# A minibinder against the nuclease YqgF

Our target was the pre-16S rRNA-processing nuclease YqgF from Thermoplasmata, possibly a single domain of it. Every structure and binding effect here was computed, and none was measured.

The target sequence: MSGVKVIGIYTKDFSLYHDLMDAMKVKGLDFIVLSNPDRVPSKVGVVITSSLEKKIVSCKNVVSADNFRRVTDAVDKALQILRGKEHYMEIVIGIDPGEYPGVALLGDGKVVQTWCLSSVDETVGLVERLLRDYNAEVKVVRIGHGSRVYRDRIIKGLSSLKSFIEIVDETKTSPQTGFSREERNKKAAVKIGATPGRRFVGIGGGKKPTKGEIRDVQRKSRILSKGRITISEEVARKVLEGKISLKEAVEEK

The starting design, a 66-residue minibinder: MEILETLTFEFRGKPLTVTAYKKDDELYAKVEYDGRDYFFSSDEVESDPFLAILANANYSLYALLD

A model of the two together, with the target as the first chain:
């Protein structure tokens, strides 16, 4: 209760207001609509407004929604600011592929946020934004093995990113009662994100890992073991070839 | 009748005013736009009834005006 901050919304632009209201509802977020930009309640940790209105908002943290391609991106930035956590040792983005993909962001082993989306394009855009906006020493994308067509399309959309993608072998034993499809897909994404997977090699894969890729996996192993070990080049190559997971490589013994 | 909040906007170059108010223990919103008044109500089962009435008014009005 104490210390919990919320997003404030202030704008005289009714179209922006409408888009923000819709985005907050879709994301299931609490917020406050502000009538007076000069008097922002202390429980408001960030205000979303327009660039034209930014100057009149009396808040330390102001997000100008028109600086983003989508209003939902502005809301996500506001959430990042509210959480105050700008650096993680590890972030993991768990993806339950399918017609209605679930996505979960885990930071240092804890669930930060979950989503249920309606398309591959939305999923790729969200992952790109999360990888861009969150600072972490290790960033991993974990995708469930099922729903191959949707999975492969998501991976293709992410191919331009320098992300470490793992495929998770999952057992689909979701609860069938008491949960909506949205809730089930979000829960699946969390479980996928929490489950170590194997490196995705790709359709054009089979090329030998580069020196840079090997060094990067070795660096990740040192970070994930909290400095206890650095895996060998031979083991790093096996991780890059998808033969063992990075977590298994670090936990040997 | 108790006025809870008045919000002012601009929509399509014209002023738009939303007044949230309470009457007989129920929440309502009045929208004044382009010489017309629109009235909306909302359920009180939500955790923030004020936000609920604003959301209902927003979605309903936007559909009517678009």
């Amino acid at each position: 209760m104490s210390g919990v901050k919320v997003i404030g919304i202030y704008t005289k632009d009714f179209s922006l207001y409408h888009d923000l209201m819709d985005a907050m509802k879709v994301k299931g977020l609490d917020f406050i609509v502000l009538s007076n930009p000069d008097r922002v309640p202390s429980k408001v940790g960030v205000v979303i407004t327009s660039s034209l209105e930014k100057k009149i908002v009396s808040c330390k943290n102001v997000v100008s929604a028109d600086n983003f391609r989508r209003v939902t991106d502005a809301v996500d930035k506001a959430l990042q600011i509210l959480r105050g956590k700008e650096h993680y040792m590890e972030i993991v983005i768990g993806i339950d592929p399918g017609e209605y993909p679930g996505v979960a962001l885990l930071g240092d082993g804890k669930v930060v946020q979950t989503w249920c989306l309606s398309s591959v394009d939305e999923t790729v855009g969200l992952v790109e934004r999360l990888l861009r906006d969150y600072n972490a020493e290790v960033k991993v994308v974990r995708i469930g093995h099922g729903s191959r067509v949707y999975r492969d399309r998501i991976i293709k959309g992410l191919s331009s990113l320098k992300s470490f993608i793992e495929i998770v072998d999952e057992t689909k034993t979701s609860p069938q009662t008491g949960f909506s499809r949205e809730e089930r897909n979000k829960k699946a994404a969390v479980k996928i994100g929490a489950t170590p997977g194997r490196r995705f090699v790709g359709i054009g894969g089979g090329k030998k890992p580069t020196k840079g890729e090997i060094r990067d996996v070795q660096r990740k192993s040192r970070i994930l073991s909290k400095g206890r070990i650095t895996i060998s080049e031979e083991v790093a190559r096996k991780v890059l070839e998808g033969k063992i997971s990075l977590k298994e490589a670090v936990e040997e013994k | 009748m108790e006025i809870l909040e008045t919000l002012t906007f601009e929509f399509r170059g014209k002023p738009l005013t939303v007044t949230a108010y309470k009457k007989d223990d129920e929440l309502y919103a009045k929208v004044e736009y382009d010489g017309r008044d629109y009235f909306f109500s909302s359920d009180e089962v939500e955790s923030d009834p004020f936000l609920a009435i604003l959301a209902n008014a927003n979605y309903s009005l936007y559909a009517l005006l678009d």

The binder's first strand lay along the target, with E10 making backbone hydrogen bonds to target K12 and F14. Binder F9, F11, L16, L61 and Y62 gathered around target F14. The binder's helix also rested against a target helix, where binder N58 hydrogen-bonded to H18 and binder Y59 to D22. We'll call the best design at each point the template.

## The first strand and its neighbours

The first variant changed E to L at position 5 and T to M at position 8, and predicted affinity declined sharply. Binder E5 had hydrogen-bonded to target S35, which a leucine side chain cannot do, while T8 only grazed the target. That bond may have mattered, but the variant had no reliable pose to inspect.

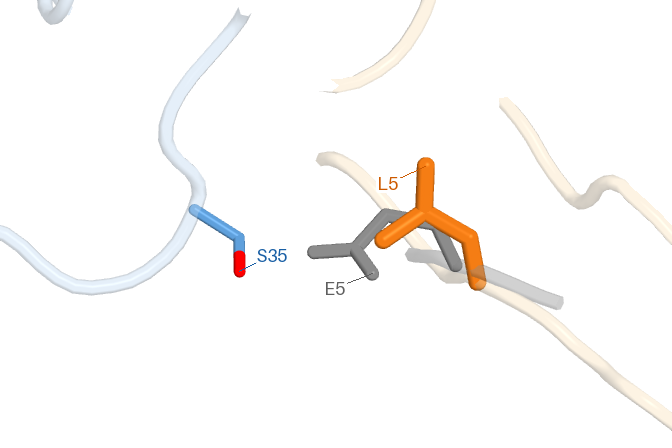
E to L at position 5 is overlaid on the template's pose near target S35, with the old side chain gray, the new one orange and target residues blue. Here and below, any dashes link polar atoms that lie close in one sampled model; a bond that most other predictions lack is treated as absent in the text.

For F to M at position 11 with L to S at position 51, the computed change in binding was a decrease. Binder F11 had rested on target F14, and L51 on target M21 and F31. The pose became uncertain, perhaps because a small polar serine covers such a greasy patch poorly.

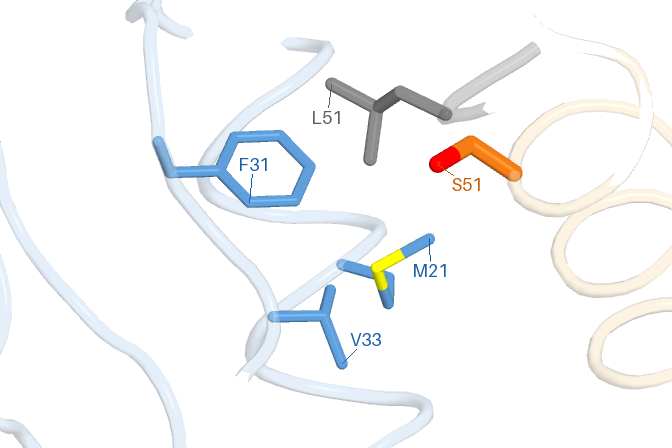
L to S at position 51 is shown with target M21, F31 and V33.

With F to Q at position 9 and F to Y at position 11, modelled binding moved far downward. Binder F9 had nestled against target K12, F14 and Y17. Both changes put polar groups beside target F14, a possible cost, though no dependable pose emerged.

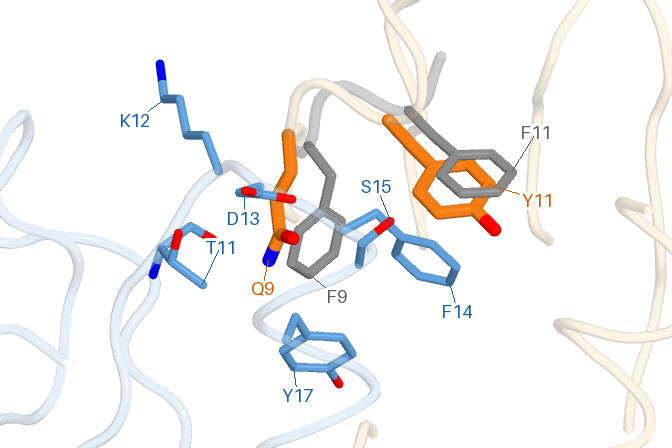
F to Q at position 9 and F to Y at position 11 are overlaid on the template's pose near target K12, F14 and Y17.

Once we had F to H at position 9 and E to Y at position 10, the predicted interaction weakened greatly. The binder could not be placed with confidence. Histidine is smaller and more polar than phenylalanine, and may have suited target F14 and Y17 less well.

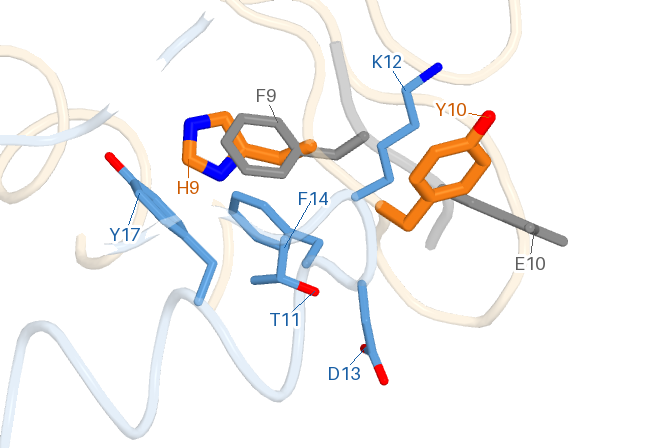
F to H at position 9 and E to Y at position 10 are overlaid on the template's pose near target K12, F14 and Y17.

## Around target F14 and Y17

Per the model, F to L at position 11 with L to F at position 54 probably lowered affinity. Binder L11 still touched target F14. But where binder L54 had met target V33, the new ring lay on Y17 and M21, and binder N58 lost its bond to target H18. The extra bulk may have nudged the helix.

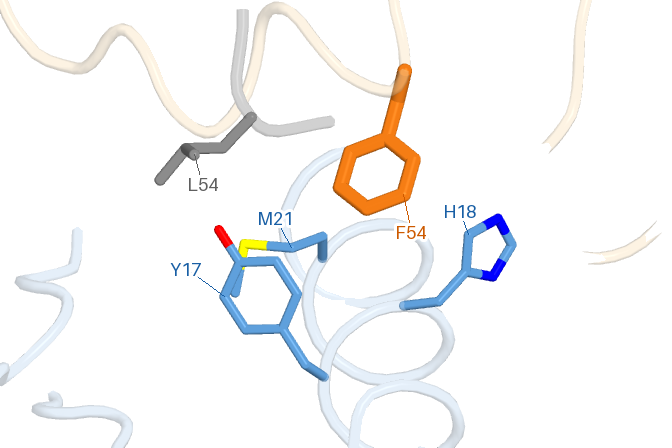
L to F at position 54 is shown near target Y17, H18 and M21, with the old binder laid onto the new pose.

For F to W at position 9 and E to A at position 10, predicted affinity declined steeply. No trustworthy pose remained. Tryptophan may have crowded the space by target F14 and Y17, and alanine, though it can make the same backbone bonds, favors strands only weakly.

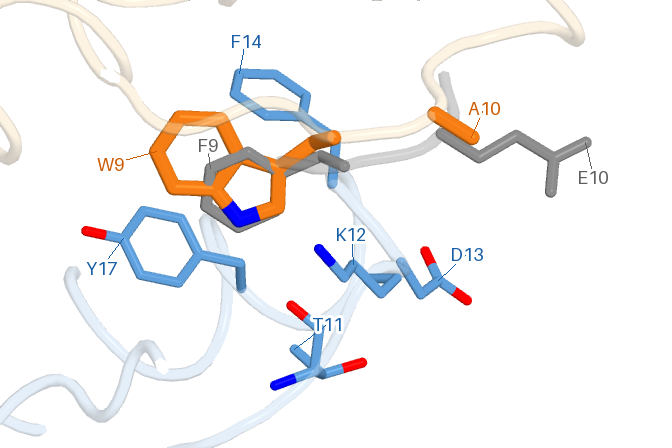
F to W at position 9 and E to A at position 10 are shown near target K12, F14 and Y17.

F to Q at position 9 with Y to T at position 62 gave a large decrease in computed binding. Binder Y62 had covered target F14 and H18, so this variant removed rings from both sides of target F14's surroundings. That could explain why it found no convincing pose.

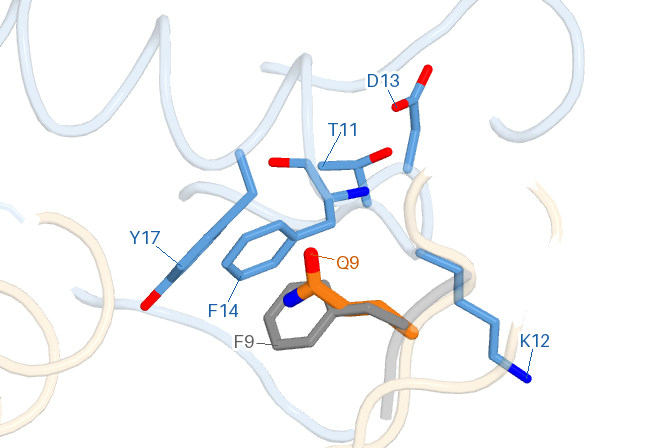
F to Q at position 9 is overlaid on the template's pose near target K12, F14 and Y17.

## Where strand and helix met the target

With E to I at position 10 and A to Y at position 55, modelled binding moved upward, and this became the template. Binder I10 kept the backbone bonds to target K12 and F14. Binder A55 had merely brushed target M21, whereas tyrosine spread across M21, K25 and F31 and hydrogen-bonded to the backbone of K25. Filling that space plausibly helped, as might isoleucine's preference for strands.

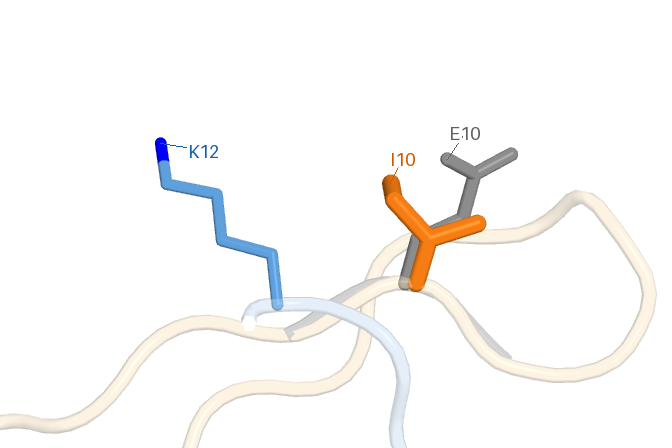
E to I at position 10 is shown beside target K12.

Once F to W at position 9 and L to W at position 54 were introduced, the predicted interaction weakened. Binder W9 kept the old contacts and added a hydrogen bond to the backbone of target T11. Yet W54 only skimmed target Y17, and binder L7 lost touch with target V33. Perhaps the large rings disturbed the fit.

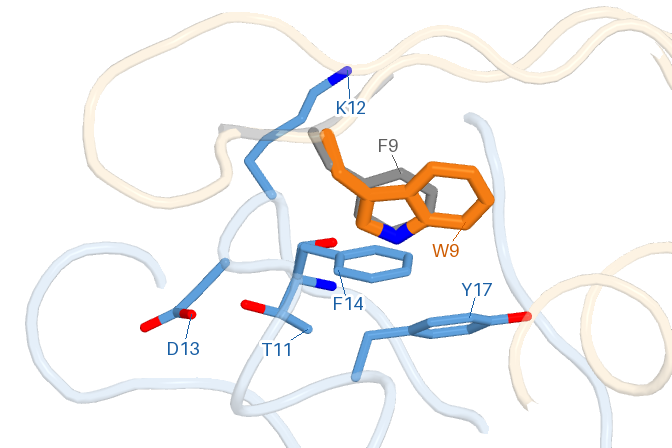
F to W at position 9 is shown near target T11, K12, F14 and Y17.

Per the model, F to W at position 9 with L to T at position 16 probably lowered affinity a great deal. Binder L16, on the second strand, had leaned on target F14, and the shorter, more polar threonine may not have reached it. The pose was too uncertain to tell.

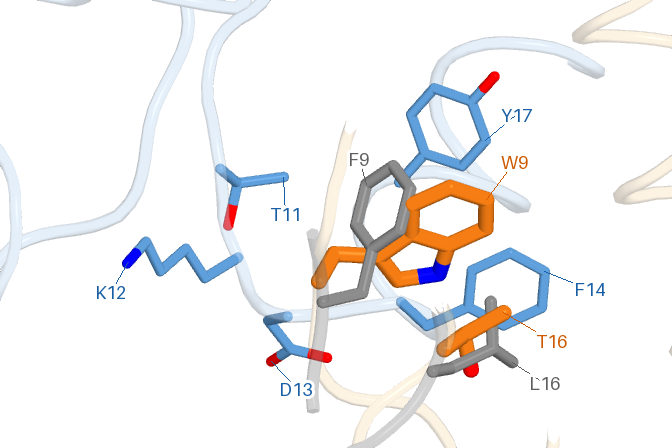
F to W at position 9 and L to T at position 16 are overlaid on the template's pose near target F14 and Y17.

For F to M at position 9 and N to Y at position 58, predicted affinity declined heavily, again without a reliable pose. Binder N58 had sat against target Y17 and H18, where tyrosine may have been too big, while methionine gave up the flat ring at position 9.

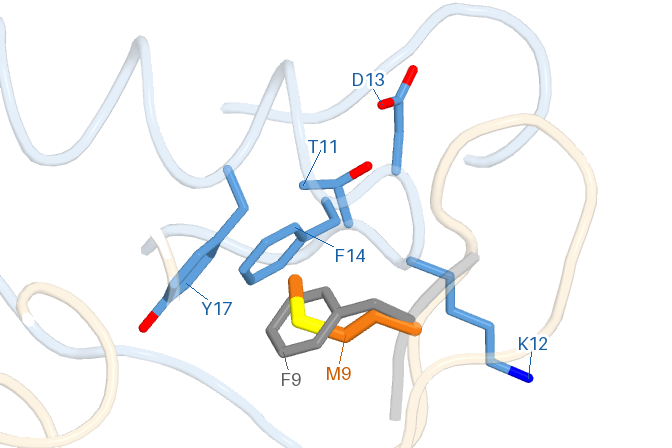
F to M at position 9 is shown near target K12, F14 and Y17.

## Along the strand's edge

T to I at position 6 with T to E at position 8 gave an increase in computed binding, and both were carried into the template. Before and after, position 6 only grazed target S35, and position 8 target T11 and K12. Binder Y55 gained a hydrogen bond to the backbone of target M21. Glutamate might have been drawn to target K12's positive charge, but the contacts offered no clear explanation.

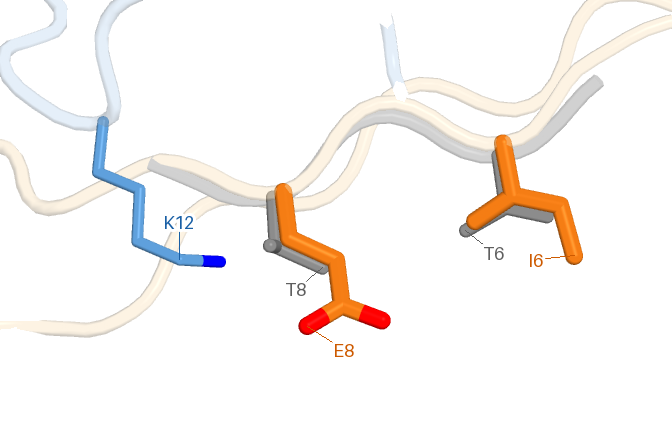
T to E at position 8 and T to I at position 6 are shown with target K12.

With L to S at position 7 and I to T at position 10, modelled binding moved far downward. Binder T10 kept the backbone bonds, but S7 made no lasting contact where leucine had covered target V33 and S35. Binder L54 also left target V33, and binder Y55 lost its bonds to the target backbone. Uncovering V33 may have loosened that whole side.

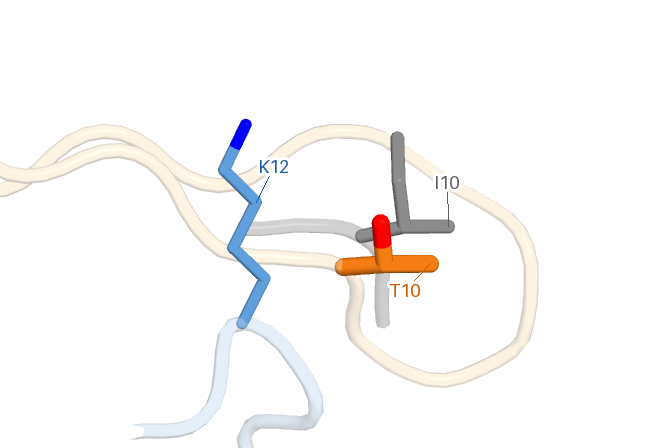
I to T at position 10 is shown beside target K12, with the old binder laid onto the new pose.

## The hydrophobic centre

Once F to Y at position 9 and L to M at position 16 went in, the predicted interaction weakened markedly. Both new side chains touched the same target residues as before, including F14, and binder N58 even reached target M21. The contacts did not account for the drop, though burying tyrosine's hydroxyl could have been costly.

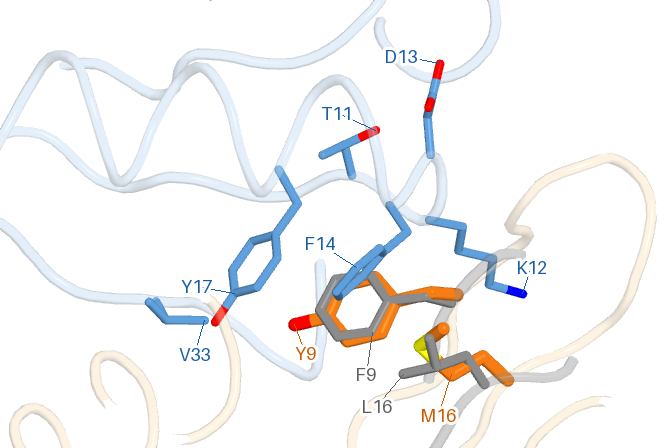
F to Y at position 9 and L to M at position 16 are shown near target K12, F14, Y17 and V33.

Per the model, L to T at position 27, N to V at position 58 and L to I at position 61 probably boosted affinity greatly, giving a new template. Binder position 27 stayed off the interface, and I61 stayed on target F14. Binder V58 gave up asparagine's bond to target H18 but fitted against F14, Y17, H18 and M21. Binder F50 now reached target V33, and binder L54 target Y17 and M21. A compact nonpolar residue probably suited this hollow, although no variant tested valine alone.

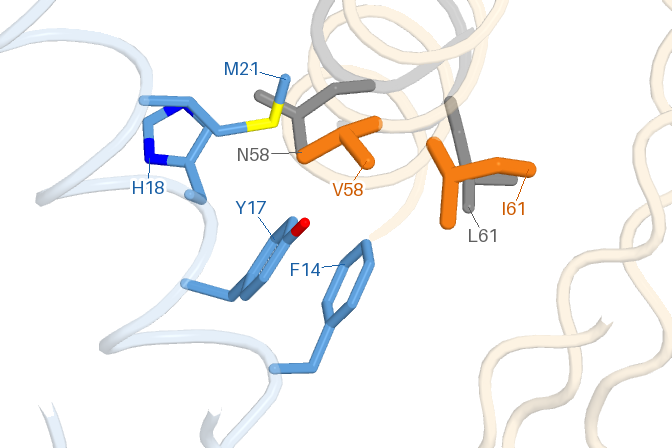
N to V at position 58 and L to I at position 61 are shown with target F14, Y17, H18 and M21.

## The whole interface

That variant was the best overall, with a confidently modelled interface and far stronger predicted binding than the start. It carried I6, E8, I10, T27, Y55, V58 and I61.

Its sequence: MEILEILEFIFRGKPLTVTAYKKDDETYAKVEYDGRDYFFSSDEVESDPFLAILYNAVYSIYALLD

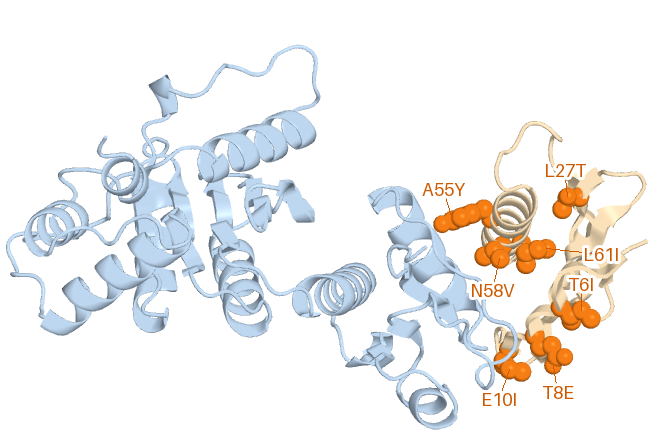
The final complex is shown with the target pale blue, the binder pale orange and side chains that differ from the start as orange spheres.

So what did this target want? Changes always came in groups, so each lesson is an inference. The predictions favored a hydrophobic enclosure for target F14, built from binder F9, F11, L16, I61 and Y62. Every variant that replaced F9 fared worse, even with another aromatic ring.

Along the binder's strand, they favored backbone pairing at position 10, leucine at 7 over target V33, and a hydrogen-bonding side chain at 5 for target S35. On its helix, they favored leucines at 51 and 54, a small nonpolar residue at 58, and tyrosines at 55 and 59, which could both pack and hydrogen-bond to the target helix.

The things to avoid, by these predictions, were small polar residues at binder positions 7, 16, 51 and 62, and bulky rings at 54 or 58.